The target is a STAS-like domain-containing protein from cyanobacteria (Cyanophyceae), and the sequence shown may be a single domain of it.

Target sequence: MLYKVYDITGKFATDCDSGQELYDLIYPQLEQGKSVELDFTDVGVFASAFFNYAIGQLLQHKIVVDQLNHLLTFKALSPMGHNVLKRVVDNAKQYYADPQSRQAVDTVLEEYAASL

The starting binder is a helical miniprotein of 86 residues: SELEELYYKGIEAKSPEEAIDIGIELYKQGVSPKRIAELIITYLEQNPENPEETLKRMLKRAKKKNPELFRKLIKELKELIFFFLN

Predicted starting complex, target first:
Amino acid sequence: MLYKVYDITGKFATDCDSGQELYDLIYPQLEQGKSVELDFTDVGVFASAFFNYAIGQLLQHKIVVDQLNHLLTFKALSPMGHNVLKRVVDNAKQYYADPQSRQAVDTVLEEYAASL
Amino acid sequence: SELEELYYKGIEAKSPEEAIDIGIELYKQGVSPKRIAELIITYLEQNPENPEETLKRMLKRAKKKNPELFRKLIKELKELIFFFLN
């Protein structure tokens, strides 16, 4: 299945809701072992909020993780988009492998906010 | 829409102070704190030189100018920031 990400996000792939929309389209296909291609033509701006919801959430499903590199491909993703995606994937692997990581980040942010 | 154009202006702002001032204006016009947190993360992705210092500048200004928004932003940023800063 080919998905044109621009049809979901427009130029700005930056928000959680569009990320969740893409996840909801692709997860059932990937779970069934079907190949998915994401076409980022004309998508120019990326943020971790989008990729975390769209792709990061896939990493909580161990069966899907074993086949992701085989089933999920990215077309026309800019160098910036690649960097954001890589960071999100690396962080999601840690996030879902170690529940204590979630708690530590919450604490760091709360301490940061208190210092202001 | 006018709010949408203002939002994109925030993402493309020339300084962290300008970006968060736009975020504060969006909040006053009814845009959710979640959308404003997304603006902050997007700004950090576009301006990656010193993201921790940039975030500090934005949050400090938000706390001064709109403490209600500041508290809501901290809540929204908890999960979003993990995937950016780690």
């Amino acid at each position: 299945m080919l998905y044109k990400v621009y049809d979901i996000t427009g130029k700005f792939a930056t928000d959680c809701d569009s990320g969740q929309e893409l996840y909801d389209l692709i997860y059932p296909q990937l779970e069934q072992g079907k190949s998915v291609e994401l076409d980022f033509t004309d998508v120019g701006v990326f943020a971790s909020a989008f990729f975390n919801y769209a792709i990061g959430q896939l990493l909580q499903h161990k069966i899907v993780v074993d086949q992701l590199n085989h089933l999920l491909t990215f077309k026309a993703l800019s160098p910036m988009g690649h960097n954001v995606l890589k960071r999100v994937v690396d962080n999601a692997k840690q996030y879902y492998a170690d529940p204590q990581s979630r708690q530590a980040v919450d604490t760091v942010l709360e301490e940061y906010a208190a210092s202001l | 829409s006018e709010l949408e154009e203002l939002y994109y202006k925030g993402i493309e702002a020339k300084s962290p102070e300008e970006a968060i001032d736009i975020g504060i204006e969006l909040y006053k016009q009814g845009v959710s704190p979640k959308r404003i947190a997304e603006l902050i993360i997007t700004y950090l992705e576009q301006n990656p030189e010193n993201p921790e210092e940039t975030l500090k500048r934005m949050l400090k200004r938000a706390k001064k100018k709109n403490p209600e928004l500041f508290r809501k932003l901290i809540k929204e940023l908890k999960e979003l920031i993990f995937f950016f800063l780690n």

The site on the target includes F12 through D17, a stretch around A47 and S48, and helical surfaces running from R87 toward L116 at the chain's end. Every structure and binding outcome here comes from a computer model, and none has been measured. Each candidate is compared with the parent sequence, meaning the best design so far. Edits always refer to the binder.

## Candidate 1: F70I/L77I

Binder F70 rests against target A113 and L116, while binder L77 grazes target L109. Does F70I/L77I render the binder less effective?

Prediction: Yes, less effective. The model finds no reliable docking arrangement, and the parent sequence stays. Isoleucine branches close to the backbone and may fit these helical positions poorly, but either edit could be responsible.

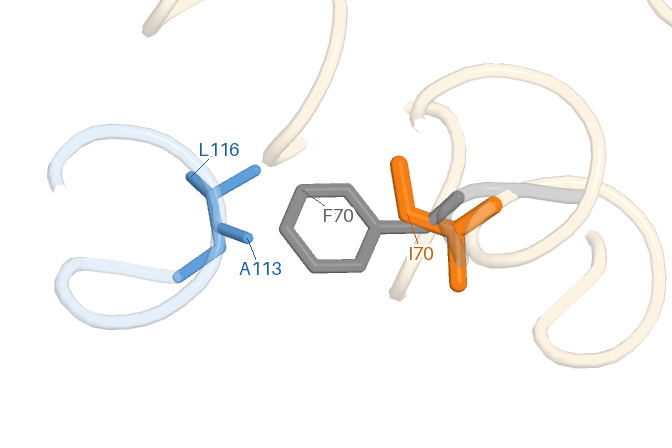
F70I near target A113 and L116, with the old side chain gray, the new one orange and target residues blue. These views use one predicted model apiece and draw its polar contacts as dashes; only those that persist from model to model count as bonds in the text.

## Candidate 2: Y8W

Binder Y8, in the first helix, lies against target F12. Is Y8W a good idea or a bad idea for binding?

Prediction: A bad idea; modelled binding drops sharply. No convincing complex emerges, so the edit is discarded. Tryptophan is still aromatic, but its larger double ring may not fit beside F12.

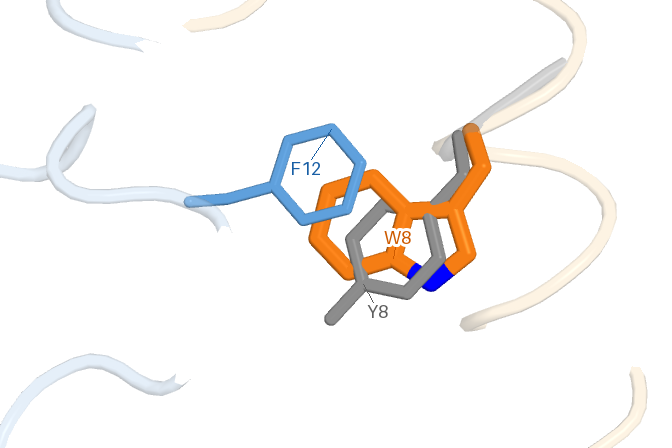
Y8W, overlaid on the parent's pose, beside target F12.

## Candidate 3: P48I/F82Y

Binder P48 sits in a loop with no consistent target contact. Binder F82 nestles among target N91, Y95, S101 and V105. What happens to affinity with P48I/F82Y?

Prediction: Computed affinity rises, and both edits enter the parent sequence. Y82 keeps the same four neighbors, and I48 has no consistent partner. A hydroxyl could suit this partly polar patch, and replacing proline could relax the loop, but the contacts do not explain the gain.

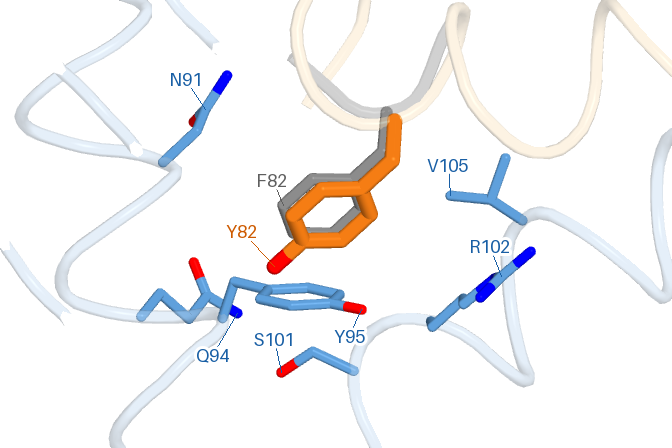
F82Y among target N91, Q94, Y95, S101, R102 and V105.

## Candidate 4: Q46F/F70M

Binder Q46 now only brushes target V45, and binder F70 covers target A113 and L116. Does Q46F/F70M leave affinity intact?

Prediction: No, expected affinity falls steeply. The binder cannot be placed with confidence, and neither edit is kept. Both candidates lacking F70 have fared badly, hinting that its ring matters, though a bulky F46 could also be at fault.

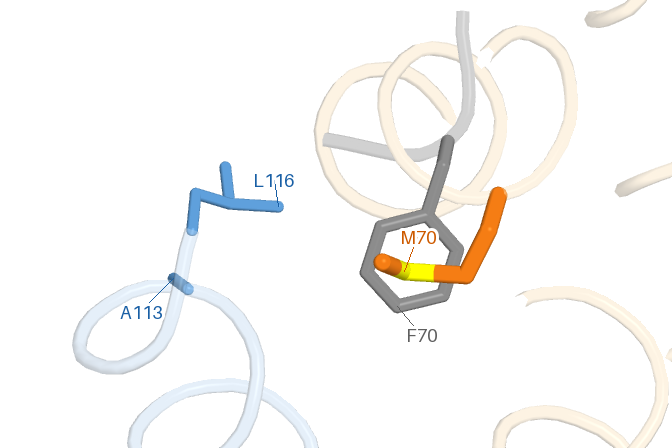
F70M beside target A113 and L116.

## Candidate 5: E45D

Binder E45, in helix 3, touches target A47, hydrogen bonds to the side chain and backbone of S48, and forms a salt bridge with R87. If we introduce E45D, should we expect improvement?

Prediction: Yes, improvement is expected, and D45 joins the parent sequence. Aspartate preserves all these interactions with one carbon fewer. Elsewhere, binder K34 gains a salt bridge with target D17, and binder E38 no longer sits close to the like charge of target D15, although a salt bridge from binder E12 to target K11 is lost. The shorter acid may seat the helix more favorably.

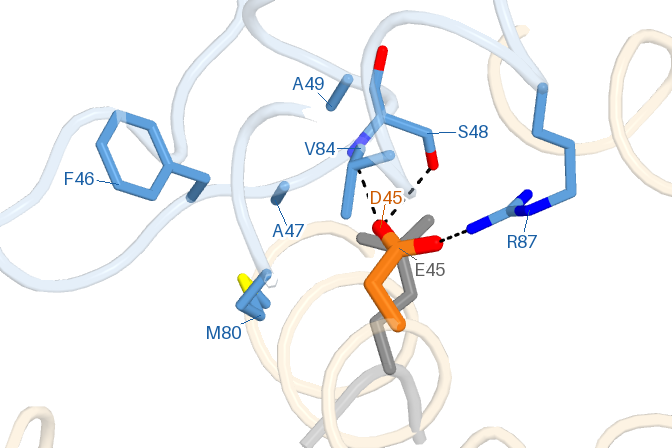
E45D with nearby target residues including A47, S48 and R87.

## Candidate 6: I81V

Binder I81, in helix 5, makes only glancing contact with target L109. Does I81V make this a better binder?

Prediction: No, it is about the same in the model, so the parent sequence stands. V81 settles more fully against L109, while binder E38 loses its packing with target C16. Either branched hydrophobic residue seems adequate here.

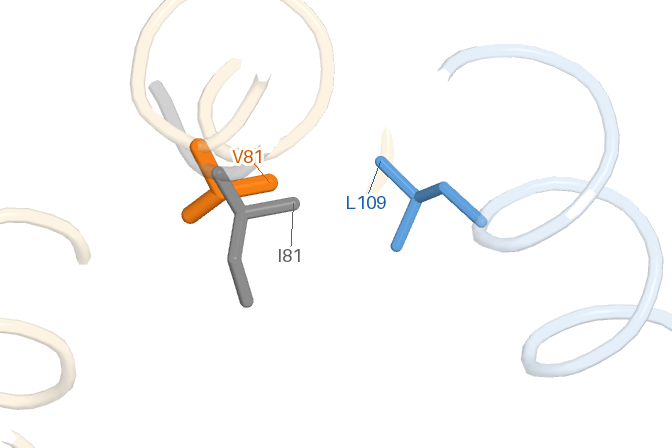
I81V next to target L109.

## Candidate 7: D45M/L59R

Binder D45 holds the polar links to target S48 and R87, and binder L59 lightly touches target L116. Does D45M/L59R make the binder less effective?

Prediction: Yes, far less effective. No dependable binding pose appears, and both edits are dropped. Methionine cannot reproduce the acid's salt bridge and hydrogen bonds, and arginine brings a charge toward a hydrophobic neighbor. Either could account for the decline.

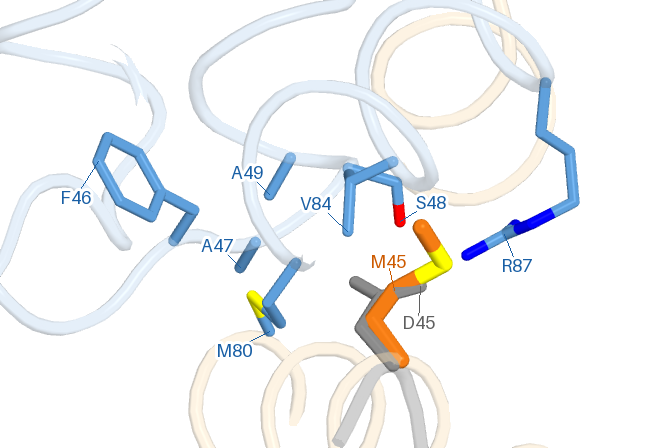
D45M, overlaid on the parent's pose, near target A47, S48 and R87.

## Candidate 8: I81V/F84V

Binder I81 skims target L109, and binder F84 skims target S48, R87 and N91. Good idea or bad idea: I81V/F84V?

Prediction: A good idea; predicted affinity rises, and both valines are carried forward. Each makes only light contact, but binder L80 now meets target A49 and binder F83 meets target V88. Removing bulk may let helix 5 settle closer. Since I81V alone changed little, the gain probably needs F84V, alone or in combination.

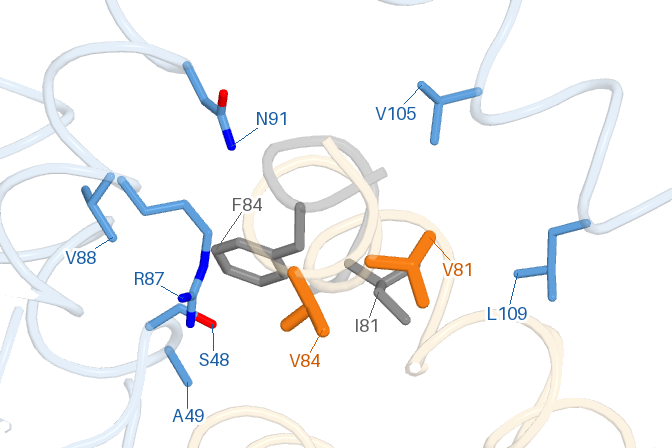
F84V and I81V near target S48, R87, N91, V105 and L109.

## Candidate 9: N86S

N86, the binder's last residue, sits at the fringe of target N91 and V105. What does N86S do to affinity?

Prediction: Modelled affinity holds steady, and the parent sequence keeps N86. Serine finds no lasting partner, and binder L80 slips off target A49. The asparagine's faint contacts apparently contribute little in this design.

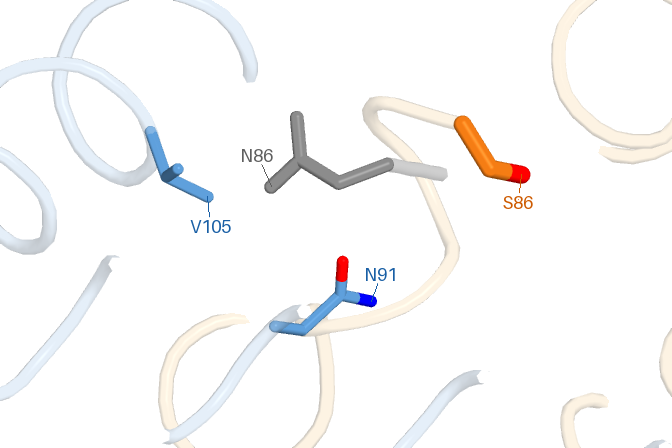
N86S near target N91 and V105.

## Candidate 10: E38P/L59I

Binder E38 lies against target D15 and C16 and hydrogen bonds to the C16 backbone. Binder L59 leans on target Y112. Does affinity survive E38P/L59I intact?

Prediction: No, computed affinity drops heavily, and the pair is set aside. I59 still touches Y112 and adds L116. P38, however, loses the hydrogen bond, and binder K34 loses both target C16 and its salt bridge with D17. Proline probably distorts helix 3, although the edits are not tested separately.

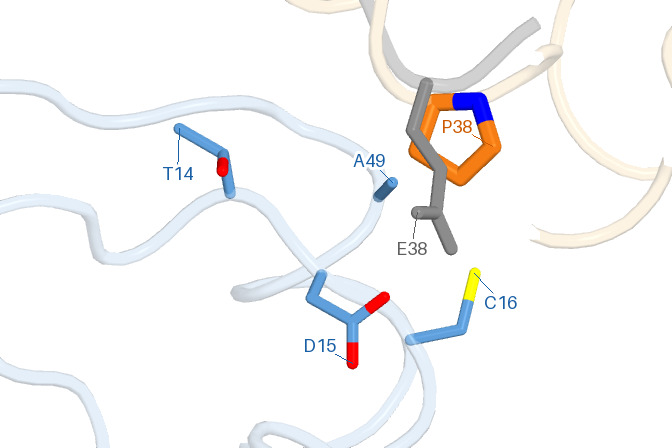
E38P near target T14, D15, C16 and A49.

## Candidate 11: D45E/K78R

Binder D45 touches target A47 and V84 while bonding to S48 and R87. Binder K78 forms a salt bridge with target E110. Should we expect D45E/K78R to improve the binder?

Prediction: No, expect a large decline; the parent sequence is unchanged. E45 keeps the polar bonds but loses V84. R78 lies against target D106 and L109 without bridging to E110, and binder F70 leaves target A113. Both edits conserve charge, so altered reach and shape are the likely problem.

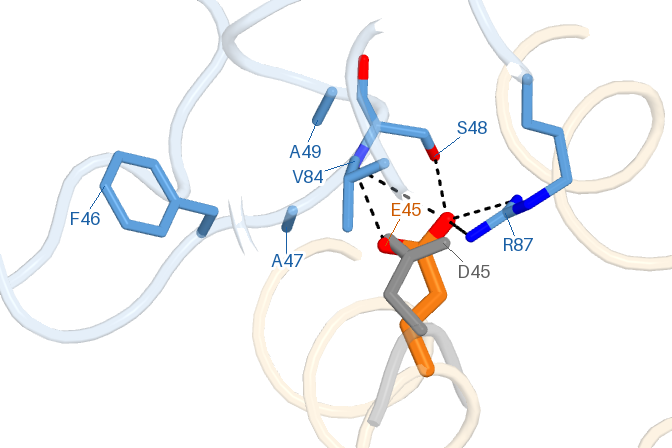
D45E near target A47, S48, V84 and R87.

## Candidate 12: D45E

The parent's D45 again starts out against target A47, S48, V84 and R87. Does D45E by itself make a better binder?

Prediction: No, a much worse one in the model, so D45 stays. The bonds to S48 and R87 persist, but the V84 contact goes, and binder K56 and L59 lose interactions with target Y112. The extra carbon may shift how the whole binder sits, consistent with candidate 5. This edit alone suffices for a large loss, so candidate 11 says little about K78R.

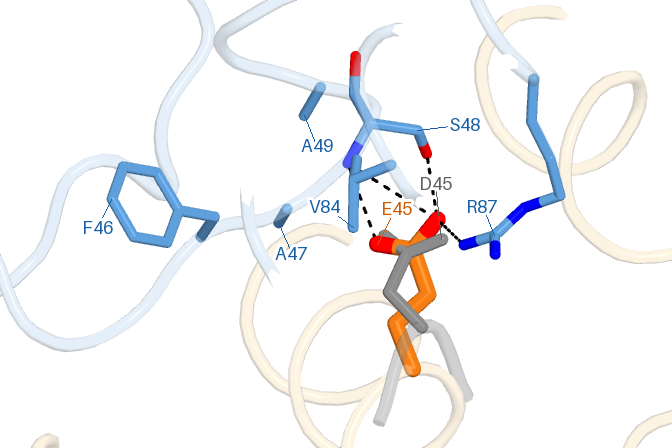
D45E as a single edit, with target A47, S48, V84 and R87.

## Candidate 13: I24V/R71E

Neither binder I24, in helix 2, nor binder R71, in helix 5, keeps contact with the target. Does I24V/R71E render the binder less effective?

Prediction: No, more effective, and both edits pass into the parent sequence. Neither new residue engages the target, yet binder Y82 gains a hydrogen bond to target S101 and contact with R102, and binder I48 reaches target R87. The effect is presumably indirect, perhaps through internal packing or charge, and cannot be assigned to one edit.

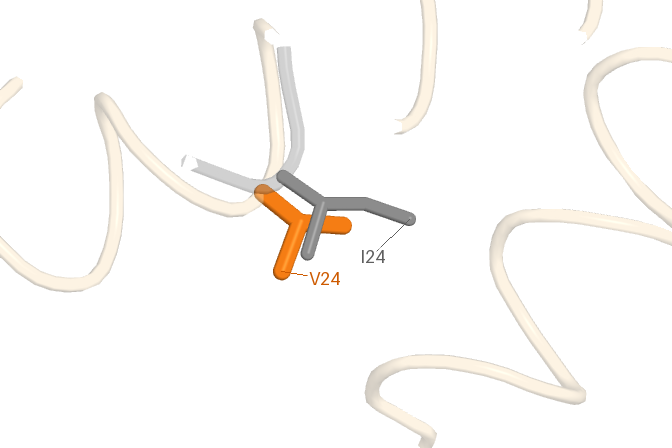
I24V, with no target residue close enough to be drawn.

## Candidate 14: P51A

Binder P51, in helix 4, has no regular partner on the target. Is P51A a good idea or a bad one?

Prediction: Neither, really. Expected binding holds steady, and P51 is retained. Alanine also stays clear of the target, while the backbone hydrogen bond of binder F83 moves from target N91 to R87. Proline's rigidity seems dispensable here.

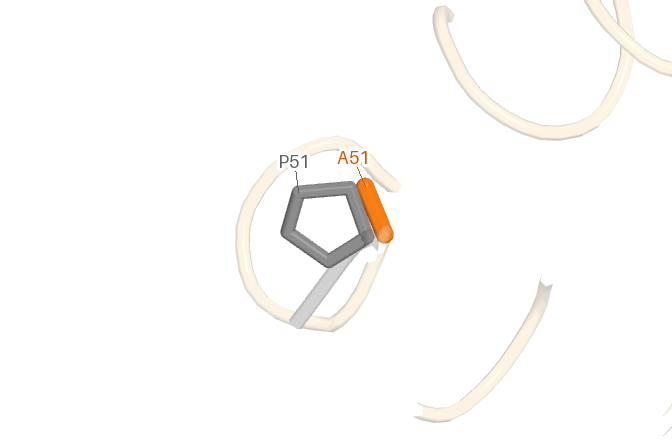
P51A, which has no target residue near enough to show.

## Candidate 15: F83N

Binder F83 presses against target N52, N91, A92 and Y95, and its backbone hydrogen bonds to N91. What happens to affinity when F83N is introduced?

Prediction: Modelled affinity rises, and N83 becomes part of the parent sequence. It hydrogen bonds to target N52 and N91, touches S48 and V88, and bonds to R87 through its backbone. Binder L85 also gains contact with target V105, and binder N86 bonds to target N91. A small amide probably suits these two target asparagines better because it offers hydrogen bonds that a phenyl ring cannot.

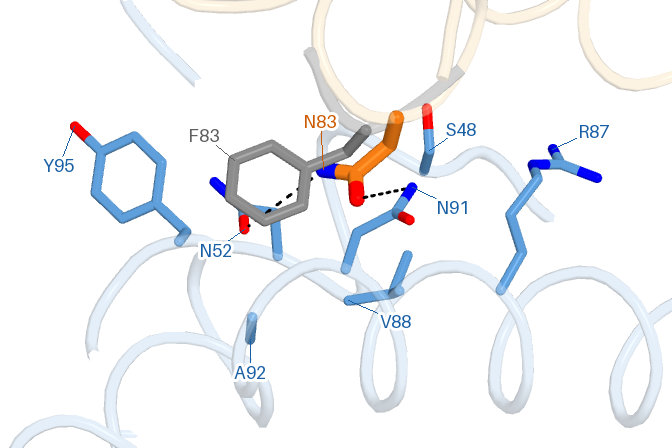
F83N among target S48, N52, R87, V88, N91, A92 and Y95.

## Candidate 16: F70K/K78N

Binder F70 spans target A113 and L116, and binder K78 pairs with target E110. Does F70K/K78N leave affinity intact?

Prediction: No, predicted affinity falls a long way, and neither edit is adopted. K70 keeps only L116, and N78 touches L109 with no salt bridge. Losing hydrophobic cover and a charge pair together plausibly loosens helix 5, though their shares are unknown.

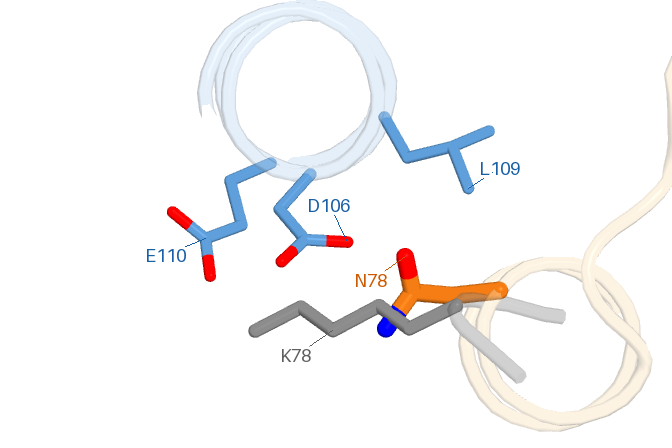
K78N near target D106, L109 and E110.

## The resulting design

The best design is candidate 15, which carries I24V/E45D/P48I/R71E/I81V/F82Y/F83N/F84V. It is predicted to bind far better than the starting design, with a confidently modelled interface.

Final sequence: SELEELYYKGIEAKSPEEAIDIGVELYKQGVSPKRIAELIITYLDQNIENPEETLKRMLKRAKKKNPELFEKLIKELKELVYNVLN

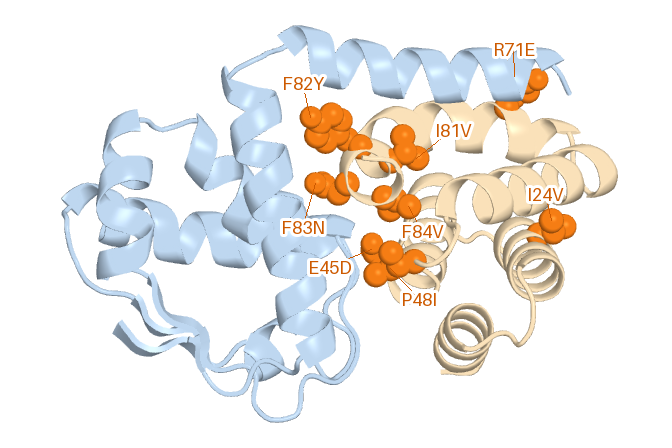
The whole final complex, with the target pale blue, the binder pale orange and side chains that differ from the start as orange spheres.

## What this target wants

The predictions favor a short acid at binder position 45, bonding to target S48 and R87, and a small amide at 83, bonding to target N52 and N91. Beside target F12, they prefer tyrosine to tryptophan at binder position 8. Single edits support all three choices.

With less direct evidence, they favor keeping binder K34 and E38 against target C16 and D17, L59 against target Y112, F70 over target A113 and L116, and K78 opposite target E110. Tyrosine at 82 and valine at 84 each arrive in improved pairs, while positions 51, 81 and 86 tolerate the smaller residues tried.

The computed outcomes argue against lengthening the acid at 45 or enlarging the ring at 8. They also suggest avoiding proline at 38 and the loss of phenylalanine at 70, although those changes are only ever seen alongside another edit.